Student: The target is a c-type cytochrome from Betaproteobacteria, or possibly one domain of it: MKFAMFAAGACGLVFTGVQAEEEAKAGIDIRRYPANTPRIEKDEALKLKGNWRTGQKYYAAYCEPCHLSSGAGNRDGSIAQLAGQHQTVLIKQLADIRSGVRYNPTMYPFARKLPGPQAVADVAAYVGTLCFPLDSGKYQGADAARQVAEGKQLYEYKCAKCHQPSGEGSKDALYPVLAGQHYKYLLRQMTEVRDGKRNDVPGEMFEAIKSYDDAQLVAVAAYQASLKTPRSLMCRTPTDKARM

The starting design is a 67-residue minibinder: SMTEEEAEKELEKLMKQAREFVKQGNKEAYQRVLIAALKLAQSMDDPEMGERIAERFFEIKKEAEEQ

This is the structural model for those sequences.
Amino acid sequence: MKFAMFAAGACGLVFTGVQAEEEAKAGIDIRRYPANTPRIEKDEALKLKGNWRTGQKYYAAYCEPCHLSSGAGNRDGSIAQLAGQHQTVLIKQLADIRSGVRYNPTMYPFARKLPGPQAVADVAAYVGTLCFPLDSGKYQGADAARQVAEGKQLYEYKCAKCHQPSGEGSKDALYPVLAGQHYKYLLRQMTEVRDGKRNDVPGEMFEAIKSYDDAQLVAVAAYQASLKTPRSLMCRTPTDKARM
Amino acid sequence: SMTEEEAEKELEKLMKQAREFVKQGNKEAYQRVLIAALKLAQSMDDPEMGERIAERFFEIKKEAEEQ
């Protein structure tokens, strides 16, 4: 079905049934998670100054069982690496899961335990103290060099404008760091965005990858995972290294 | 497909493994078991099972810290 027309109050837009169907696919599947936070929590949390000491307590209780004390997650890509990610992106993504904007039934029961936007900011501040891990999951196929080379061409053409050539993203635009993230996590996230299962991303990201077939997503994910830790995100002191 | 009864048996097995791995301090194995349990709940389309899994894992961790 297509969005052939829109109806929006005084704005004069007319929406079709295709609009309704695609909104149902927008990753809002909170019908069975009744105590969701309002969508404005992201905006509230982004304005707050996080307390990393309080955030450490929340992280140990609700995040560490899956993401580990290092923030490295799991090399098989089932659990994202959090260490090295922009605090603003962590706040945005955590709030999106808590509100149901981003469908994630695995993480939702843990994320909802945080008592409010200050706790979201606190946990993101704590994760911000963790050093970028040096050992993330890579593409393991025998054709890895070919995949990385093909992925580089696709990345430079469609992705680098927003996520930068280095894969460092943008804290202000809320574009995640992609460099050195687990390959299988990157592949899964792009696949979910392309297939309409994840709609918490800018429309430009969807437009960039919506026409990619599975092989192209594999190649792009392989390249992103191969990118070295951006210099701007490296730890600056020996104590920072101890958290790697 | 798996029945509710089969799923509950598998969940109990996973919870038993989780208790053992927490006692061992094996965070990586504990993580794998937690993820397996949550994937089971997802395959059953049962978000209440997901909530129960989270609560049980918090309890297991708390019990081990008190030992």

What is the site like?

Tutor: The target offers a nonpolar surface including Tyr62, Pro65, Cys66, Pro109 and Phe110, all in helices, alongside charged Glu64 and Lys113 and loop residues such as Ile79, Pro105 and Thr106. The binder faces it with helices 2 and 3. All structures and outcomes here are computed predictions, plausible but unverified by measurement.

Student: In the first round, does p.Pro47Gln disrupt the binder's association with the target?

Tutor: No, predicted association is essentially unaffected. Proline and glutamine at this helix 3 position both rest against target Tyr33, suggesting that the contact does not require proline's ring. Binder Leu34 loses touch with target Pro65, at no evident cost. The starting design remains the current lead.

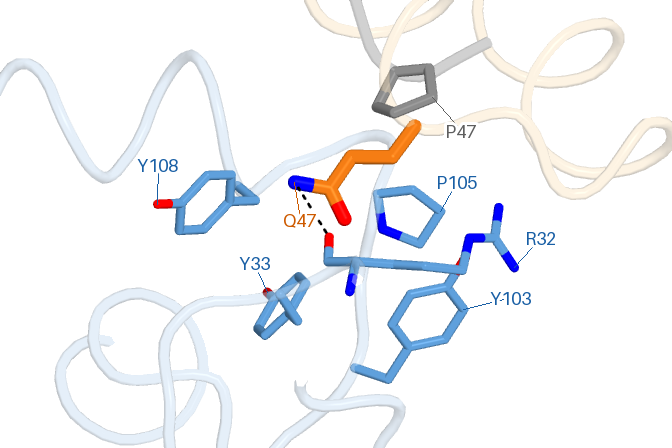
Close-up of p.Pro47Gln near target Tyr33 and Tyr103, with the old side chain gray, the new one orange and target residues blue. Dashes in these pictures mark polar contacts in a single prediction; only those that persist from model to model count as bonds in the text.

Student: How would you rate p.Ala54Lys: helps, hurts, or neutral?

Tutor: It hurts badly in the prediction. Binder Ala54, on helix 3, nestles against target Pro109 and Phe110, whereas the lysine variant cannot be placed reliably. A long, charged side chain probably has no room against those rings.

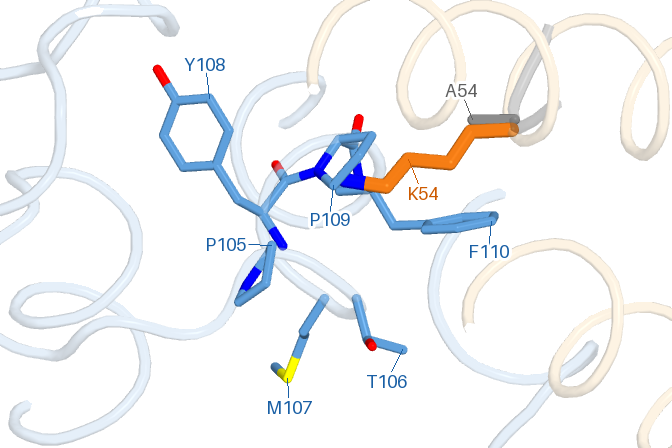
The p.Ala54Lys variant laid onto the earlier pose, beside target Pro109 and Phe110.

Student: Would you expect p.Gln31His/p.Ile35Val/p.Glu48Ala to loosen the binder's hold?

Tutor: No, I would expect it to tighten. On helix 2, binder Gln31 only grazes target Pro65 and Leu68, while histidine settles against Pro65. The smaller valine at binder position 35 trades target Ile79 for Cys66. Position 48 has no lasting contact either way. Helix 2 may fit more closely, though this round cannot apportion the credit. All three substitutions enter the current lead.

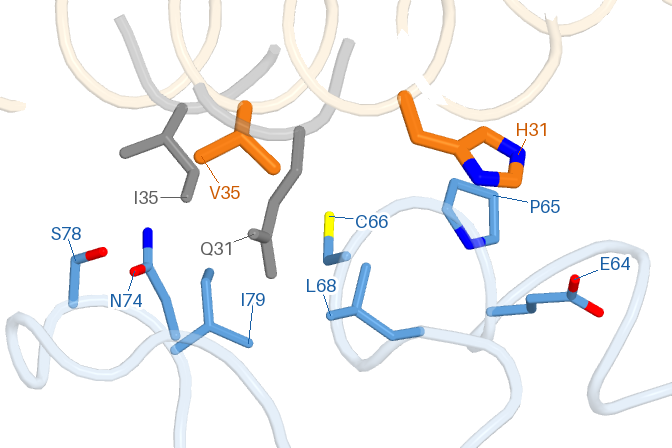
Substitutions p.Gln31His/p.Ile35Val with target Pro65, Cys66, Leu68 and Ile79.

Student: Describe how the p.Glu51Val variant binds compared with the current lead.

Tutor: It is predicted to bind about as well. Binder Glu51, on helix 3, forms a salt bridge with target Arg112; valine instead leans on target Tyr33. One contact may compensate for the other. Glutamate stays.

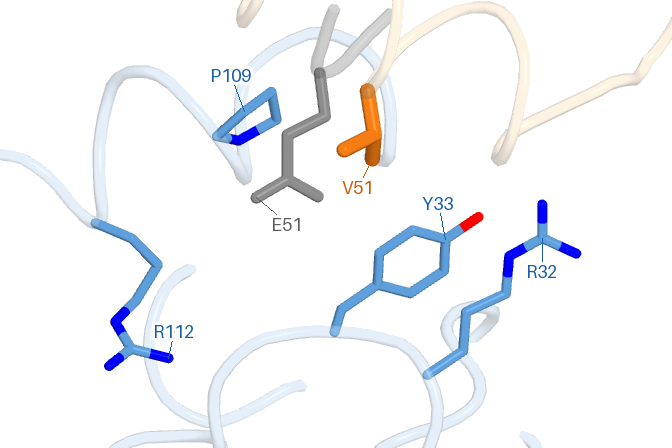
Substitution p.Glu51Val with target Tyr33, Pro109 and Arg112.

Student: After p.Ala54Gly/p.Lys61Leu, does binding go down?

Tutor: Yes, predicted binding falls sharply. In the current lead, binder Ala54 touches target Pro109 and Phe110, while binder Lys61, further along helix 3, has no steady partner. The variant has no dependable pose. Glycine removes a packing methyl group and tends to destabilize helices, a plausible cause, although the leucine may contribute.

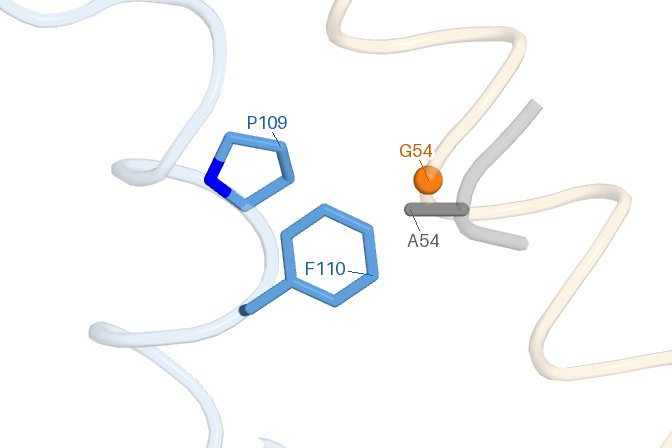
Substitution p.Ala54Gly with target Pro109 and Phe110.

Student: Does p.Leu34Tyr/p.Val35Ile/p.Lys61Glu disrupt association?

Tutor: Yes, modelled association is severely disrupted. Beforehand, binder Leu34 on helix 2 meets target Phe110, binder Val35 meets target Cys66, and binder Lys61 lacks a stable contact. Afterward, the binder's placement is uncertain. Tyrosine may be too bulky and polar for leucine's spot, but the three effects cannot be separated.

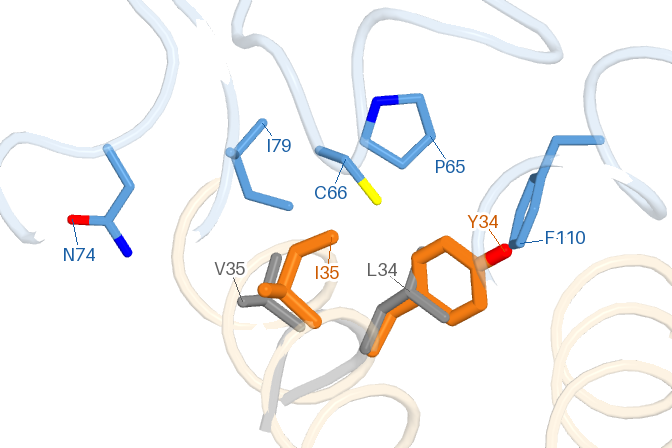
Substitutions p.Leu34Tyr/p.Val35Ile laid onto the earlier pose, near target Pro65, Cys66 and Phe110.

Student: Does p.Leu34Lys/p.Lys61Phe help, hurt, or make no difference?

Tutor: It is predicted to hurt greatly, and no convincing arrangement emerges. Replacing binder Leu34 with lysine would put a charge against target Phe110, where shedding water is probably costly. Binder position 61 has no steady contact to lose, though phenylalanine there could also do harm.

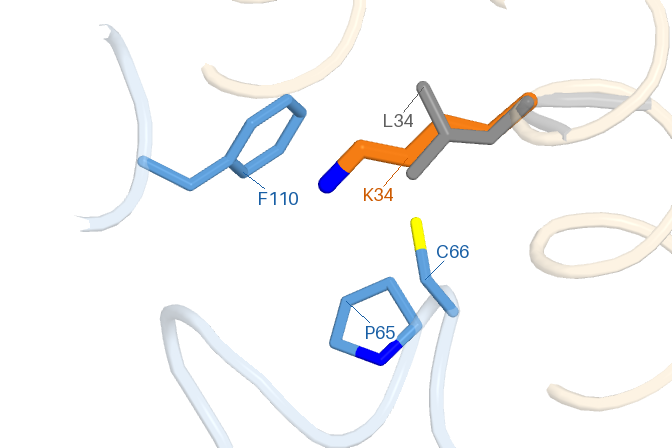
Substitution p.Leu34Lys laid onto the earlier pose, near target Pro65, Cys66 and Phe110.

Student: Would you expect p.Val35Ile alone to loosen the hold?

Tutor: Yes, the computed hold loosens. Both side chains lie against target Cys66, so the contacts alone do not explain it; isoleucine's extra carbon may crowd the interface. Because this restores the starting residue, it suggests that valine contributes to the third round's gain. Valine stays.

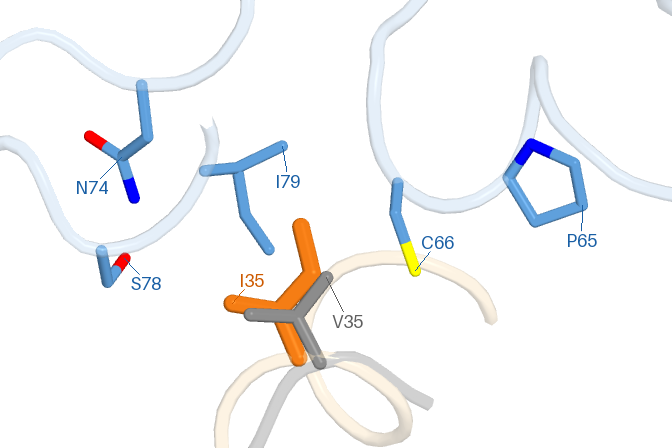
Substitution p.Val35Ile with target Cys66, Asn74 and Ile79.

Student: How does p.Leu34Phe/p.Leu38Val/p.Ala54Gly bind compared with the current lead?

Tutor: Much more weakly, by prediction. Phenylalanine at binder position 34 adds target Pro65 and Cys66 to the Phe110 contact. However, shortening binder Leu38 on helix 2 exchanges target Thr106 and Phe110 for Ile79, and glycine hardly reaches alanine's partners, target Pro109 and Phe110. Binder His31 also leaves target Pro65.

Binder Gln42 gains packing and a backbone hydrogen bond with target Ser78, and binder Asp45 a salt bridge with target Lys197. These apparently cannot offset poorer packing around target Phe110.

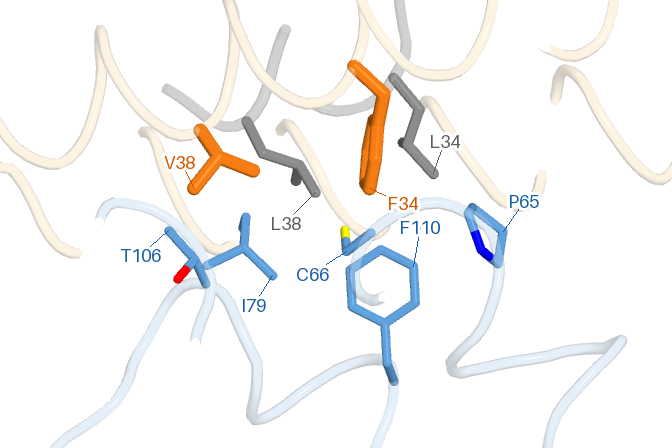
Substitutions p.Leu34Phe/p.Leu38Val with target Pro65, Ile79, Thr106 and Phe110.

Student: Does binding drop after p.Val35Ala/p.Gln42Arg/p.Glu51Tyr?

Tutor: Yes, computed binding drops steeply. In the current lead, binder Val35 touches target Cys66, binder Gln42 on helix 2 skims target Thr106, and binder Glu51 pairs with target Arg112. Lost packing or added bulk could be responsible, but the variant has no trustworthy pose to settle it.

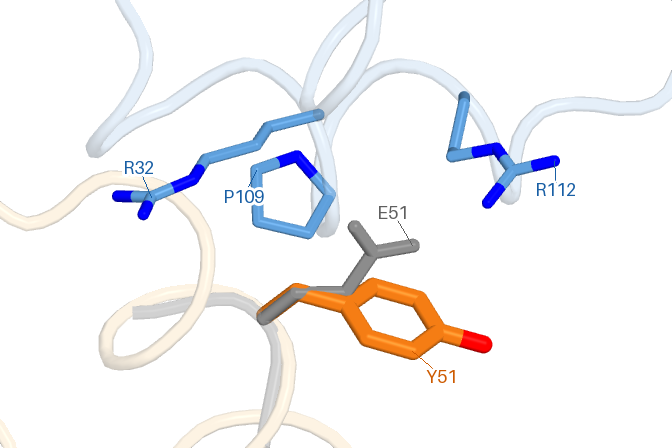
Substitution p.Glu51Tyr laid onto the earlier pose, near target Arg32, Pro109 and Arg112.

Student: Does p.Phe58Met disrupt association?

Tutor: Yes, predicted association weakens. Binder Phe58, on helix 3, sits against target Tyr62, Phe110 and Lys113, and methionine keeps the same neighbors. A rigid, flat ring probably suits this aromatic patch better than a flexible chain. The current lead is unchanged.

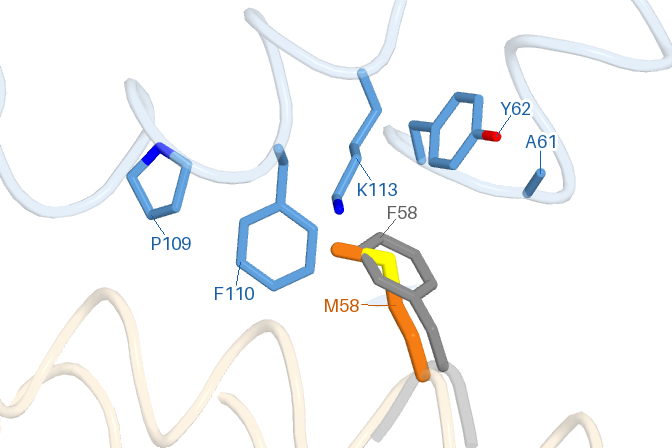
Substitution p.Phe58Met with target Tyr62, Phe110 and Lys113.

Student: Rate p.Gly50Leu: helps, hurts, or neutral?

Tutor: It helps in the prediction, and joins the current lead. Binder Gly50, on helix 3, scarcely reaches target Pro109, whereas leucine lies against the target loop at Pro105 and Thr106. The pose shifts: binder Gln42 gains a hydrogen bond to target Thr106, and binder His31 loses its packing against target Pro65. Leucine likely fills empty space and may also steady the helix.

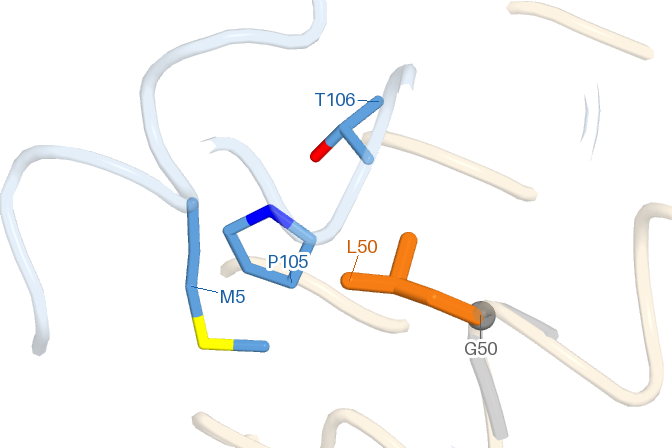
Substitution p.Gly50Leu near target Pro105 and Thr106, with the old binder laid onto the new pose.

Student: Would you expect p.Leu34Tyr/p.Ala48Leu to loosen the hold?

Tutor: Yes, the modelled hold loosens drastically. In the current lead, binder Leu34 now contacts target Pro65 and Cys66, and binder Ala48 just brushes target Ala26. The variant finds no reliable placement. Suspicion again falls on tyrosine's bulk and hydroxyl group, though again it does not come alone.

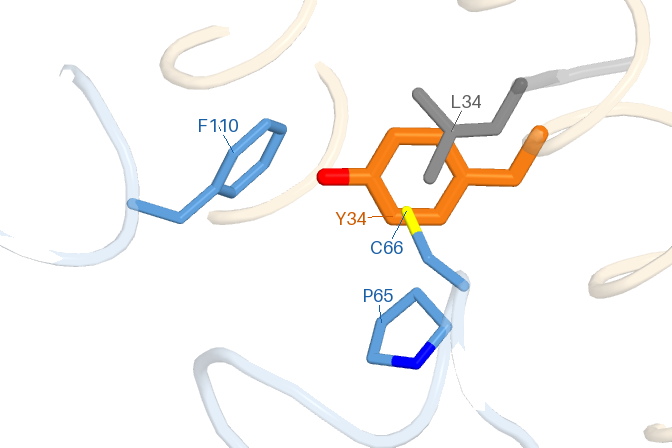
Substitution p.Leu34Tyr with target Pro65, Cys66 and Phe110.

Student: Describe how p.Ala18Leu/p.Lys61Arg binds relative to the current lead.

Tutor: It is predicted to bind more tightly, so both substitutions stay. Binder Lys61 by now hydrogen-bonds to the backbone of target Ala60, and arginine does likewise. Binder position 18, on helix 1, has no steady target contact in either form. Elsewhere, binder Glu51 gains packing against target Pro109, and binder Phe57 against target Pro65 and Phe110. The benefit may thus be indirect, through the seating of helix 3, and could come from either substitution.

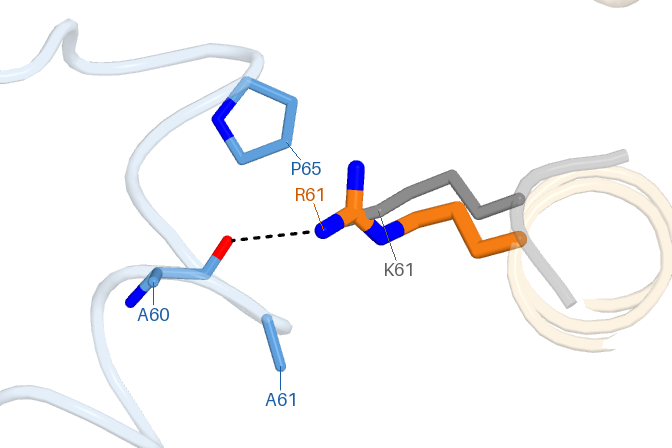
Substitution p.Lys61Arg with target Ala60, Ala61 and Pro65.

Student: After p.Phe58Glu/p.Arg61Asp, does binding go down?

Tutor: Yes, predicted binding goes down a long way. Glutamate at binder position 58 still touches target Lys113 and adds a salt bridge to it, but abandons target Tyr62 and Phe110. Aspartate loses arginine's hydrogen bond to target Ala60. A new charge pair seems poor compensation for those combined losses.

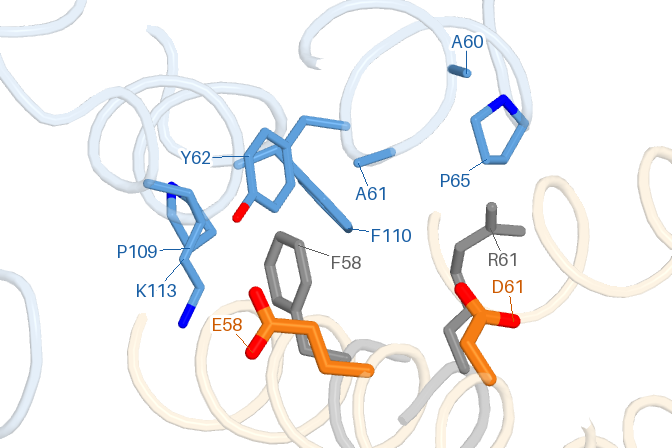
Substitutions p.Phe58Glu/p.Arg61Asp with target Ala60, Tyr62, Phe110 and Lys113.

Student: Does p.Lys27Arg/p.Ala54Ser disrupt association?

Tutor: No, computed association is about the same. At binder position 27, on helix 2, arginine preserves lysine's salt bridge with target Glu64. Serine preserves alanine's contacts with target Pro109 and Phe110, presumably because it is nearly as small. Neither is carried forward.

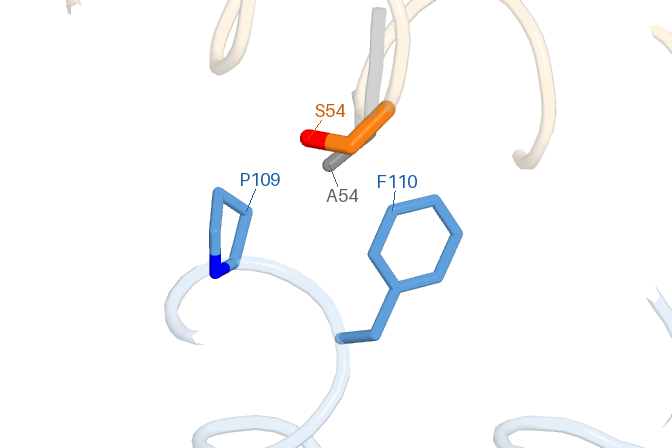
Substitution p.Ala54Ser with target Pro109 and Phe110.

Student: Is p.His31Ala helpful, harmful, or neutral?

Tutor: Roughly neutral, by prediction. In the current lead, binder His31 hydrogen-bonds to target Asn74 and the backbone of Pro65 and Cys66, and rests against Cys66 and Leu68. Alanine only grazes target Pro65 and Leu68, while binder Leu34 regains target Phe110. That may compensate, or the hydrogen bonds may offer little advantage over bonds to water. Histidine stays.

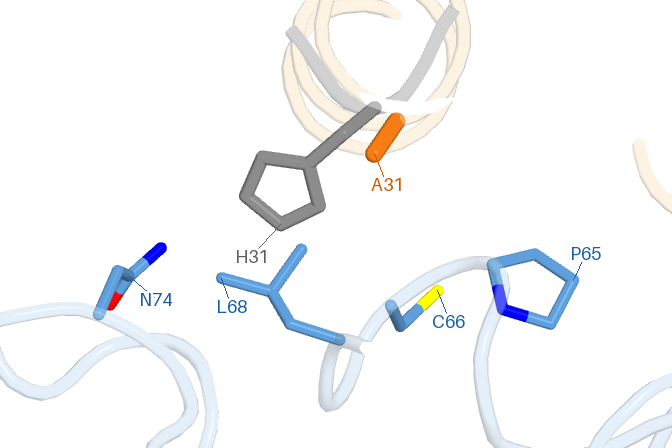
Substitution p.His31Ala with target Pro65, Cys66, Leu68 and Asn74.

Student: Would you expect p.Tyr30Ile/p.Glu51Gln to loosen the hold?

Tutor: No, the predicted hold tightens, and both are kept. Binder Tyr30, on helix 2, touches target Pro65, whereas isoleucine has no lasting target contact. Glutamine keeps glutamate's packing against target Pro109 but gives up the salt bridge to Arg112. Target Phe110 gains contact with binder Leu34 and loses it with binder Leu38. These changes, mostly losses, do not readily explain the improvement, and neither substitution can claim it alone.

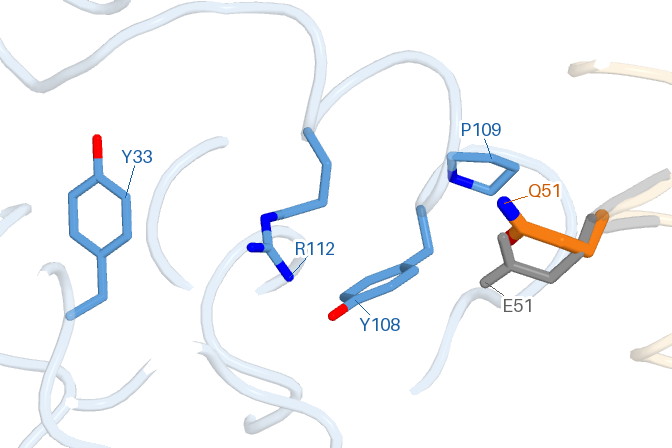
Substitution p.Glu51Gln with target Tyr33, Pro109 and Arg112.

Student: Which design is best overall?

Tutor: The current lead, carrying p.Ala18Leu/p.Tyr30Ile/p.Gln31His/p.Ile35Val/p.Glu48Ala/p.Gly50Leu/p.Glu51Gln/p.Lys61Arg. It is predicted to bind far better than the start, with a confidently modelled interface. Its sequence is: SMTEEEAEKELEKLMKQLREFVKQGNKEAIHRVLVAALKLAQSMDDPAMLQRIAERFFEIRKEAEEQ

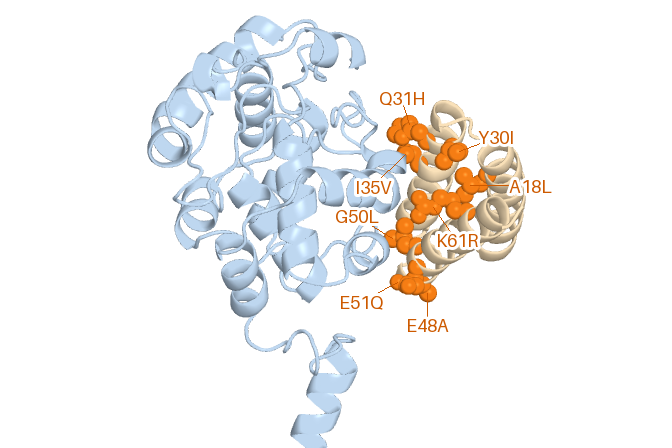
The whole final complex, with the target pale blue, the binder pale orange and side chains that differ from the start as orange spheres.

Student: What does this target want from a binder?

Tutor: The predictions favor close nonpolar packing around target Pro65, Pro109 and Phe110, supplied by binder Leu34, Ala54, Phe57 and Phe58. In the binder, single substitutions support an aromatic ring at 58, valine over isoleucine at 35, and leucine at 50 to reach target Pro105 and Thr106. Binder position 54 appears to need a small side chain, alanine or serine.

Around that center, the final model sets binder Val35 against target Ile79, and binder Leu38 and Gln42 against target Thr106. Binder Lys27 and Lys39 pair with target Glu64 and Asp76, and binder Arg61 now hydrogen-bonds to the backbone of target Ala61. The hydrogen bonds of binder His31 and the salt bridge from binder position 51 look dispensable.

The predictions disfavor lysine at binder position 54 and methionine at 58. They also argue against glycine at 54, aromatic residues or lysine at 34, and acidic residues at 58 and 61, although that evidence comes only from combined substitutions.